# Editing a nanobody against a Kribbella Holliday junction resolvase

A glutamate just past the end of a helix marks this site on the Holliday junction resolvase from Kribbella. Four side chains of the starting nanobody meet it. Every structure and outcome here comes from a model's prediction of the interface, with no laboratory measurement behind it.

Target: MTSANKAKGARWELDIVRYLAAVFGRKVRRPHAEGFEDVGDIHVSPFCLQAKNYADVGTALRVGVAGAELQAARAEEKYGVAVIKRRGKGAADAYVAMSLAAFRDLVEEYHALAEDAWKYRELSR

Starting nanobody: QVQLVESGGGLVQAGGSLRLSCAASGFTVIKHMMRWYRQAPGKEREWVAAIRMNTGSTYYADSVKGRFTISRDNAKNTVYLQMNSLKPEDTAVYYCNVVIYRLFDLKEKYWGQGTQVTVSA

Here is the predicted structure of the unmutated complex.
Amino acid sequence: MTSANKAKGARWELDIVRYLAAVFGRKVRRPHAEGFEDVGDIHVSPFCLQAKNYADVGTALRVGVAGAELQAARAEEKYGVAVIKRRGKGAADAYVAMSLAAFRDLVEEYHALAEDAWKYRELSR
Amino acid sequence: QVQLVESGGGLVQAGGSLRLSCAASGFTVIKHMMRWYRQAPGKEREWVAAIRMNTGSTYYADSVKGRFTISRDNAKNTVYLQMNSLKPEDTAVYYCNVVIYRLFDLKEKYWGQGTQVTVSA
């Protein structure tokens, strides 16, 4: 991997962080090489995000999804997600990829949280 | 009450094998990722392997790939770590772990008591 490619990847990571931090603030984390939970590119719990800026989108998908799943497993996050640069597009238009199995689990979790929120409103009456 | 109980550790010669078990209770085990960590004397705790209980998808640290196998038995709420071709560098206390999300941003980490694995030269 060349120095230009490393710089390109680093800029893509920062673009994603800036975009997400506008909404999530300090919940957007970039782990350092040392210390606990120091895995992956970007974290917004329960997600571990891997930023990929490859010329070949198919390679970015394969490498990114596999790498994100591994980093989530290592980092004690629940989900791994690849965030893939589109040529000529900003962070808002990036592709987000995950396995169908992970997506199914995410949808199940969303429904469980919605049920808990309903129960909380009932108890707060 | 969430509870994780490890067993199966012991003393083994280099090149040998051990099988660790982690019995889990007090939560809906099938919904979670179960993990093994280890901590050698004087070193930071390190991640070893993980399994997603519903799909059986497995993940390994590079240092153990091809030698260790994580598996599960959902009927028994148990996770296993089969450790083959053991090296002295594998000597550590091995911990079972689960992370449970109760609410957005609220996560609870649970650890077992650990089981000692000692690999002699």

That glutamate is the target's Glu76. Numbering is sequential along each chain, rather than by an antibody scheme. All edits are to the binder, and the parent sequence is the best design so far.

## Valine 99 to isoleucine

What does an extra carbon do for CDR3's Val99, which rests against target Glu76?

Predicted affinity increases, and the edit is kept. Ile99 still meets Glu76 and may cover its carbon stem better, although the binder loses a hydrogen bond to target Glu77 and a salt bridge to Lys27.

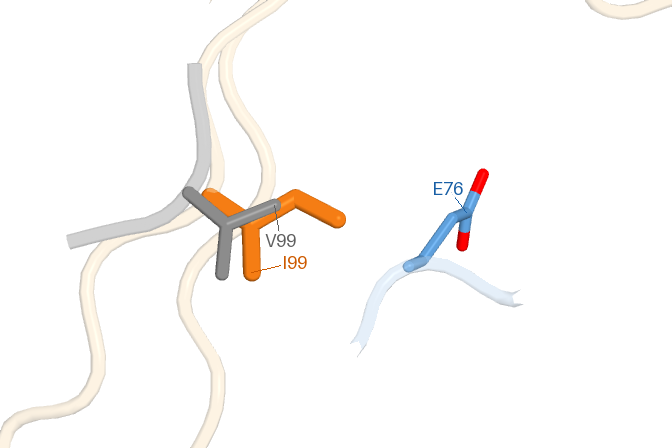
Valine 99 to isoleucine, with the old side chain gray, the new one orange and target Glu76 blue. These views use one predicted model apiece and draw its polar contacts as dashes; the discussion ignores those that don't recur across predictions.

## Phenylalanine 104 to serine

Can small, polar serine replace CDR3's Phe104, which grazes target Ser45 and Pro46?

The edit is predicted to be harmless, but the parent sequence stays. Ser104 makes no lasting contact, suggesting that the ring contributes little.

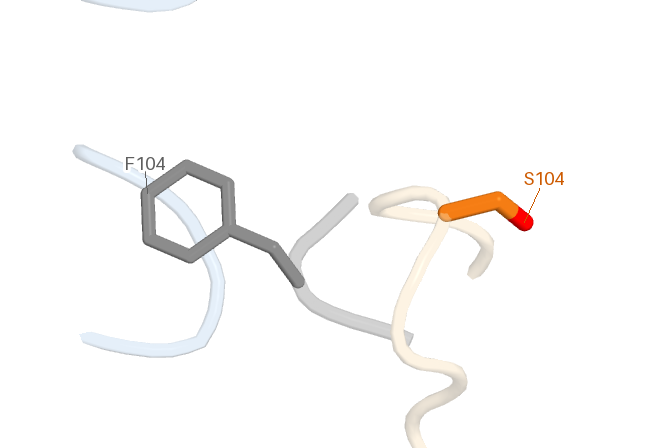
Phenylalanine 104 to serine, with the old binder overlaid on the new pose and no target residue near enough to draw.

## Asparagine 54 to glutamate, tyrosine 101 to lysine

CDR2's Asn54 hydrogen-bonds to target Asp105, while CDR3's Tyr101 lies against target Pro46, Glu77 and Lys78. What if both become charged?

Predicted affinity is far lower, and the mutant is dropped. The model cannot place it reliably, so no contacts explain the result. Repulsion between Glu54 and target Asp105 is plausible, as is lost ring packing.

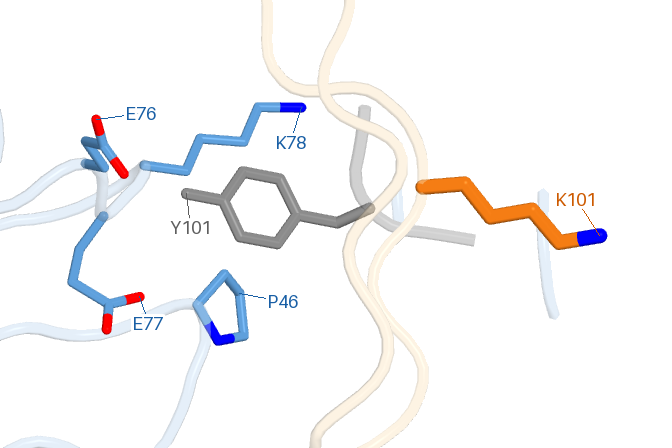
Tyrosine 101 to lysine, overlaid on the earlier pose, with target Pro46, Glu76, Glu77 and Lys78.

## Tyrosine 101 to tryptophan

Besides packing, the binder's Tyr101 hydrogen-bonds to the target backbone at Glu76 and Lys78. How does a larger ring fare?

It outperforms the parent sequence in silico and is carried forward. Trp101 spans target Ser45, Pro46, Glu77 and Lys78. Broader packing seems to outweigh losing those hydrogen bonds and a salt bridge to Glu77.

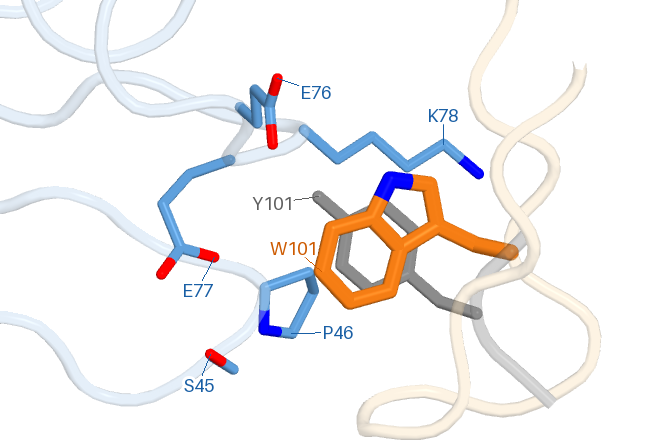
Tyrosine 101 to tryptophan, with target Ser45, Pro46, Glu76, Glu77 and Lys78.

## Threonine 55 to glutamine, leucine 106 to glutamine

CDR2's Thr55 brushes target Ala101, and CDR3's Leu106 has no stable partner. What do two glutamines do?

Together they are predicted to be helpful, and both stay. Gln55 settles against Ala101, Gln106 remains free, and binder Lys107 gains a salt bridge to target Glu76. Either edit could be responsible.

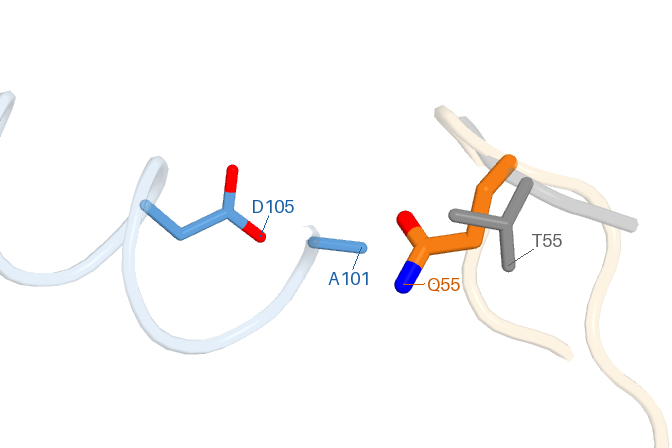
Threonine 55 to glutamine, with target Ala101 and Asp105.

## Glutamine 55 to tyrosine

Does a ring change anything where binder Gln55 meets target Ala101?

Predicted affinity is about the same, so glutamine remains. Tyr55 lies on the same alanine, whose methyl group apparently accepts either partner.

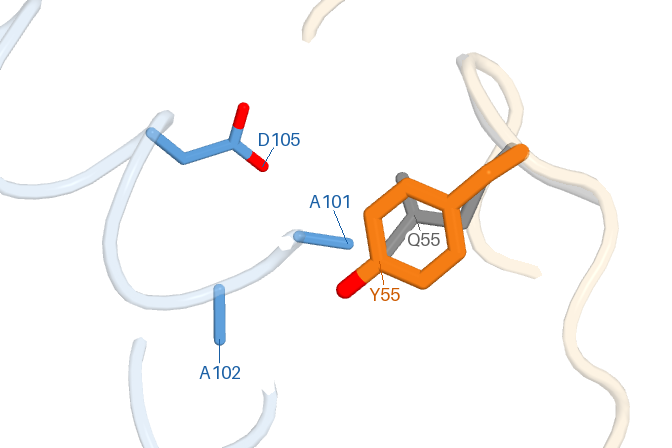
Glutamine 55 to tyrosine, with target Ala101, Ala102 and Asp105.

## Methionine 33 to leucine, tyrosine 59 to threonine, aspartate 105 to glycine

CDR1's Met33 touches target Ala73, CDR2's Tyr59 covers target Glu69, Leu70 and Ala73, and CDR3's Asp105 pairs with target Lys27. What if all three shorten?

The mutant is far less likely to bind, by the model, and is discarded. Leu33 only skims the target, Thr59 keeps just Leu70, and Gly105 loses contact. Uncovering the helix may be costly, though no edit is isolated.

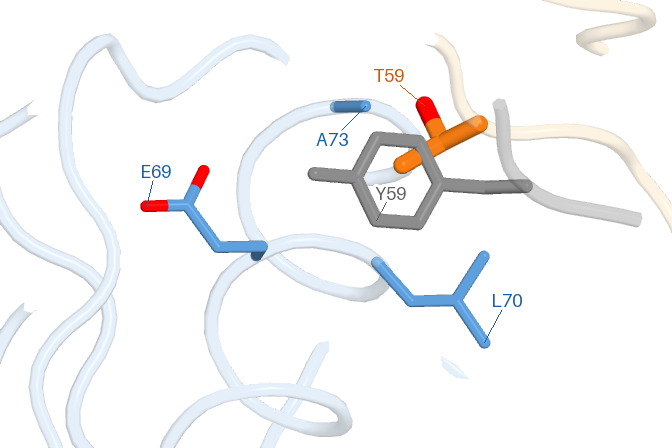
Tyrosine 59 to threonine, with target Glu69, Leu70 and Ala73.

## Phenylalanine 104 to leucine

Binder Phe104 now leans on target Pro46. How does leucine compare?

The two are roughly level in silico, and the parent sequence stands. Leu104 finds target Leu113 instead, perhaps trading one hydrophobic contact for an equivalent one.

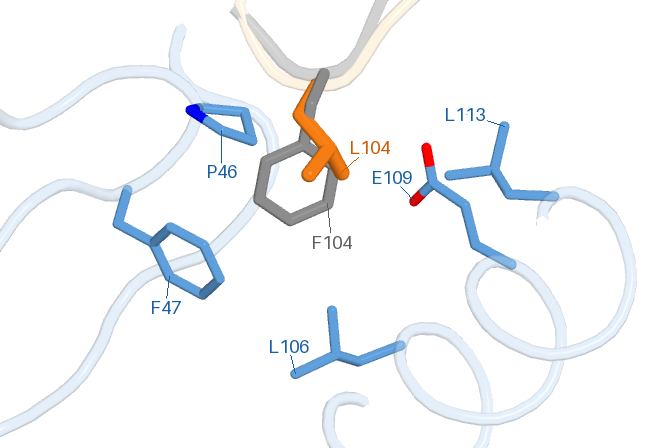
Phenylalanine 104 to leucine, with target residues including Pro46 and Leu113.

## Glutamine 55 to tyrosine, asparagine 97 to glutamine, phenylalanine 104 to leucine

Binder Gln55 and Phe104 touch target Ala101 and Pro46 respectively, while CDR3's Asn97 holds no contact. What happens when all three change?

Predicted affinity is higher, and this becomes the parent sequence. Gln97 hydrogen-bonds to target Glu76, Tyr55 stays on Ala101, and Leu104 grazes Pro46. Since the other two edits are neutral alone, the longer amide at 97 is the likeliest cause, but a joint effect remains possible.

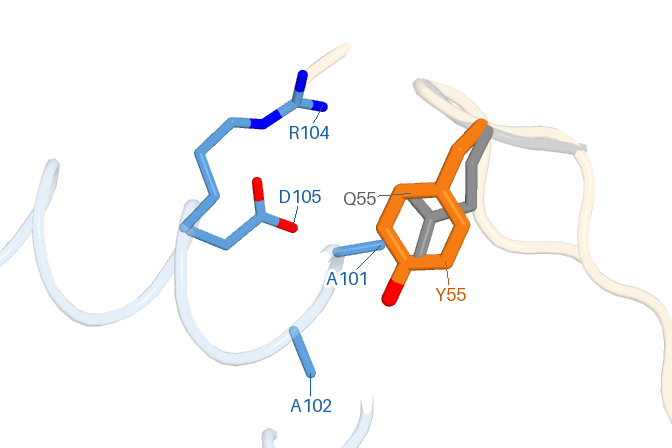
Glutamine 55 to tyrosine in the triple mutant, with target Ala101, Ala102, Arg104 and Asp105.

## Arginine 35 to tyrosine

Can tyrosine stand in for CDR1's Arg35, which hydrogen-bonds to the backbone of target Ala72 and Ala73?

The mutant underperforms in silico, so arginine stays. Tyr35 retains the bond to Ala73 and packing against Ala73 and Glu76, but loses Ala72. Arginine's positive charge and multiple donors probably better suit the carbonyls at this helix end.

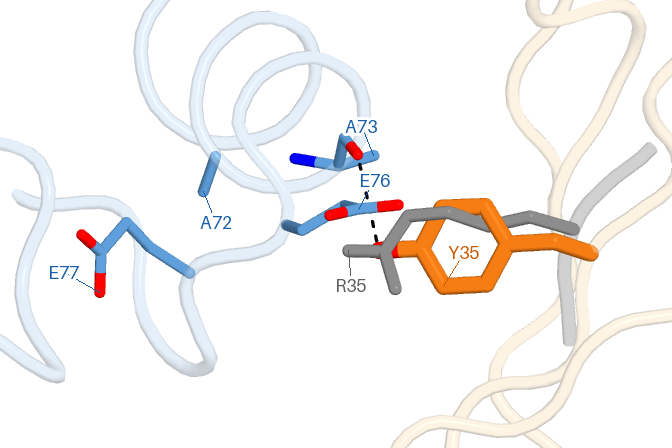
Arginine 35 to tyrosine, with target Ala72, Ala73, Glu76 and Glu77.

## Arginine 35 to serine, alanine 50 to threonine, tyrosine 55 to leucine

Binder Arg35 holds the helix end, CDR2's Ala50 just reaches target Ala73, and Tyr55 covers target Ala101. What comes of editing them together?

Predicted affinity decreases sharply, and none is kept. Ser35 loses contact, Thr50 presses on Ala73 while binder Met33 leaves it, and Leu55 meets target Ala101 and Asp105. Lost backbone bonds and crowding could both contribute.

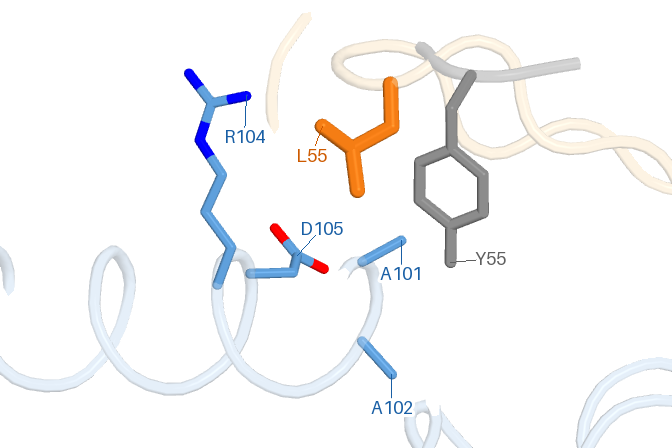
Tyrosine 55 to leucine in the triple mutant, with target Ala101, Ala102, Arg104 and Asp105.

## Alanine 50 to isoleucine

What does added bulk do where binder Ala50 lightly meets target Ala73?

It is predicted to be very harmful, and alanine stays. Ile50 gains packing against Ala73, but binder Arg35 loses its own packing there and its bond to target Ala72. A branched side chain may wedge the helix away.

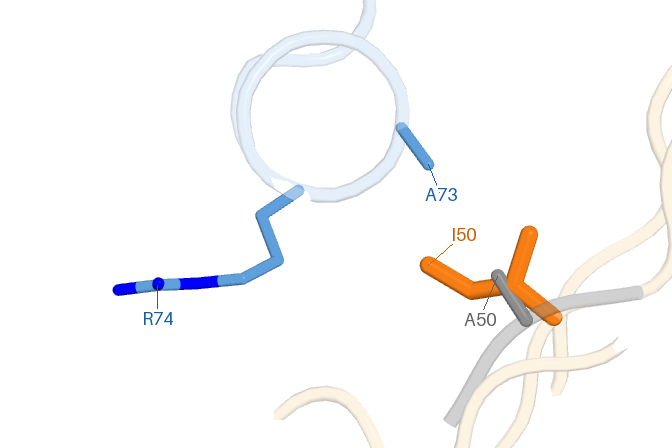
Alanine 50 to isoleucine, with target Ala73 and Arg74.

## Isoleucine 99 to histidine

Binder Ile99 sits against target Glu76. How does a polar ring do there?

It underperforms badly in silico and is set aside. His99 hydrogen-bonds to Glu76, but binder Gln97 loses its bond and Lys109 its packing there. Histidine probably disturbs the glutamate's existing partners.

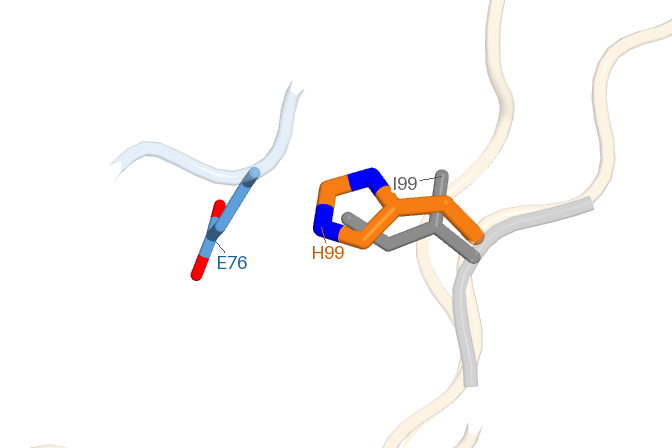
Isoleucine 99 to histidine, with target Glu76.

## Tyrosine 55 to leucine, leucine 104 to isoleucine, aspartate 105 to glutamate

Binder Tyr55 and Asp105 rest on target Ala101 and Ser45, and Leu104 skims target Pro46. How does this combination fare?

By the model, it is less likely to bind, leaving the parent sequence unchanged. Leu55 keeps Ala101, Ile104 loses contact, and Glu105 forms a salt bridge with target Lys27. These contacts do not identify a cause.

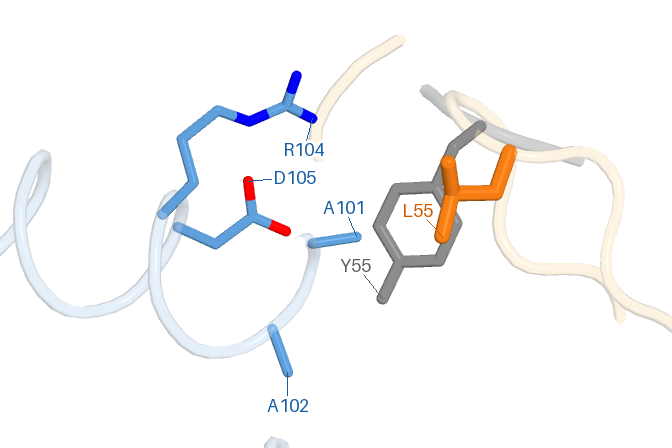
Tyrosine 55 to leucine in this combination, with target Ala101, Ala102, Arg104 and Asp105.

## Tyrosine 55 to leucine

What if only binder Tyr55, on target Ala101, changes?

Predicted affinity is lower, so tyrosine stays, and this edit could account for the preceding result. Leu55 still touches Ala101, leaving the decline unexplained by contacts. Since glutamine and tyrosine perform alike, a long side chain with a polar tip may suit this spot near target Asp105.

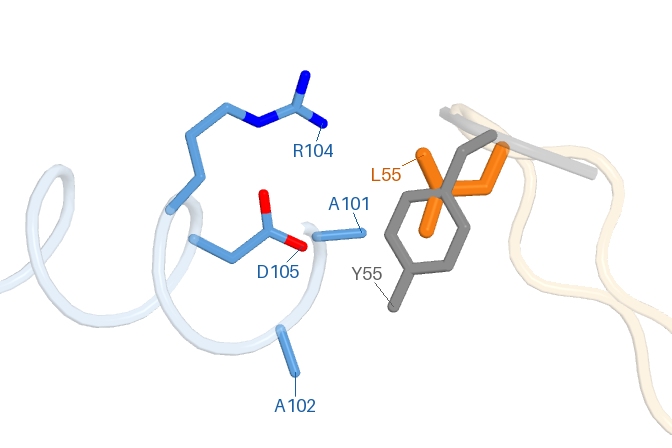
Tyrosine 55 to leucine alone, with target Ala101, Ala102, Arg104 and Asp105.

## The resulting nanobody

The best design overall is: QVQLVESGGGLVQAGGSLRLSCAASGFTVIKHMMRWYRQAPGKEREWVAAIRMNYGSTYYADSVKGRFTISRDNAKNTVYLQMNSLKPEDTAVYYCQVIIWRLLDQKEKYWGQGTQVTVSA

It carries Tyr55, Gln97, Ile99, Trp101, Leu104 and Gln106. It far outperforms the start in silico, with moderate confidence in its predicted interface.

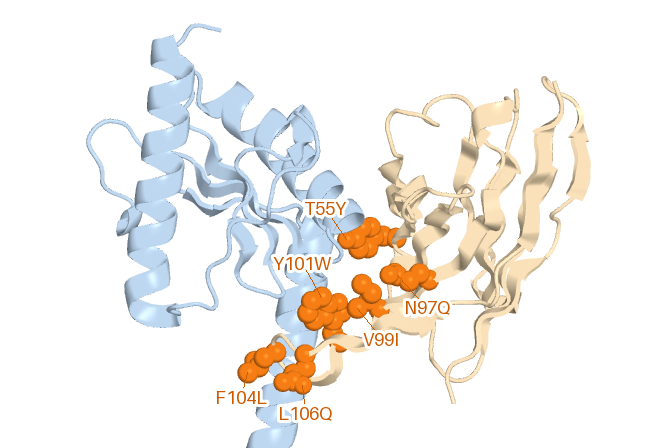
The final complex, with the target pale blue, the binder pale orange and side chains that differ from the start as orange spheres.

## What does this target want from a binder?

The predictions favor surrounding target Glu76 with hydrogen-bond donors at binder positions 37 and 97, a lysine at 109 and aliphatic packing at 99. Along the target helix, they favor binder Arg35 bonding to the backbone, Met33, Trp47 and Tyr59 covering the surface around target Ala73, and a small residue at 50.

A broad aromatic ring suits binder position 101, over target Pro46, Glu77 and Lys78. Tyrosine or glutamine suits 55, while 104 is tolerant.

The predictions argue against bulk at 50, histidine at 99, leucine at 55 and replacing Arg35. They also disfavor the combined edits that charge 54 and 101 or shorten 33, 59 and 105. A new contact seems a poor trade when it displaces those already holding target Ala73 and Glu76.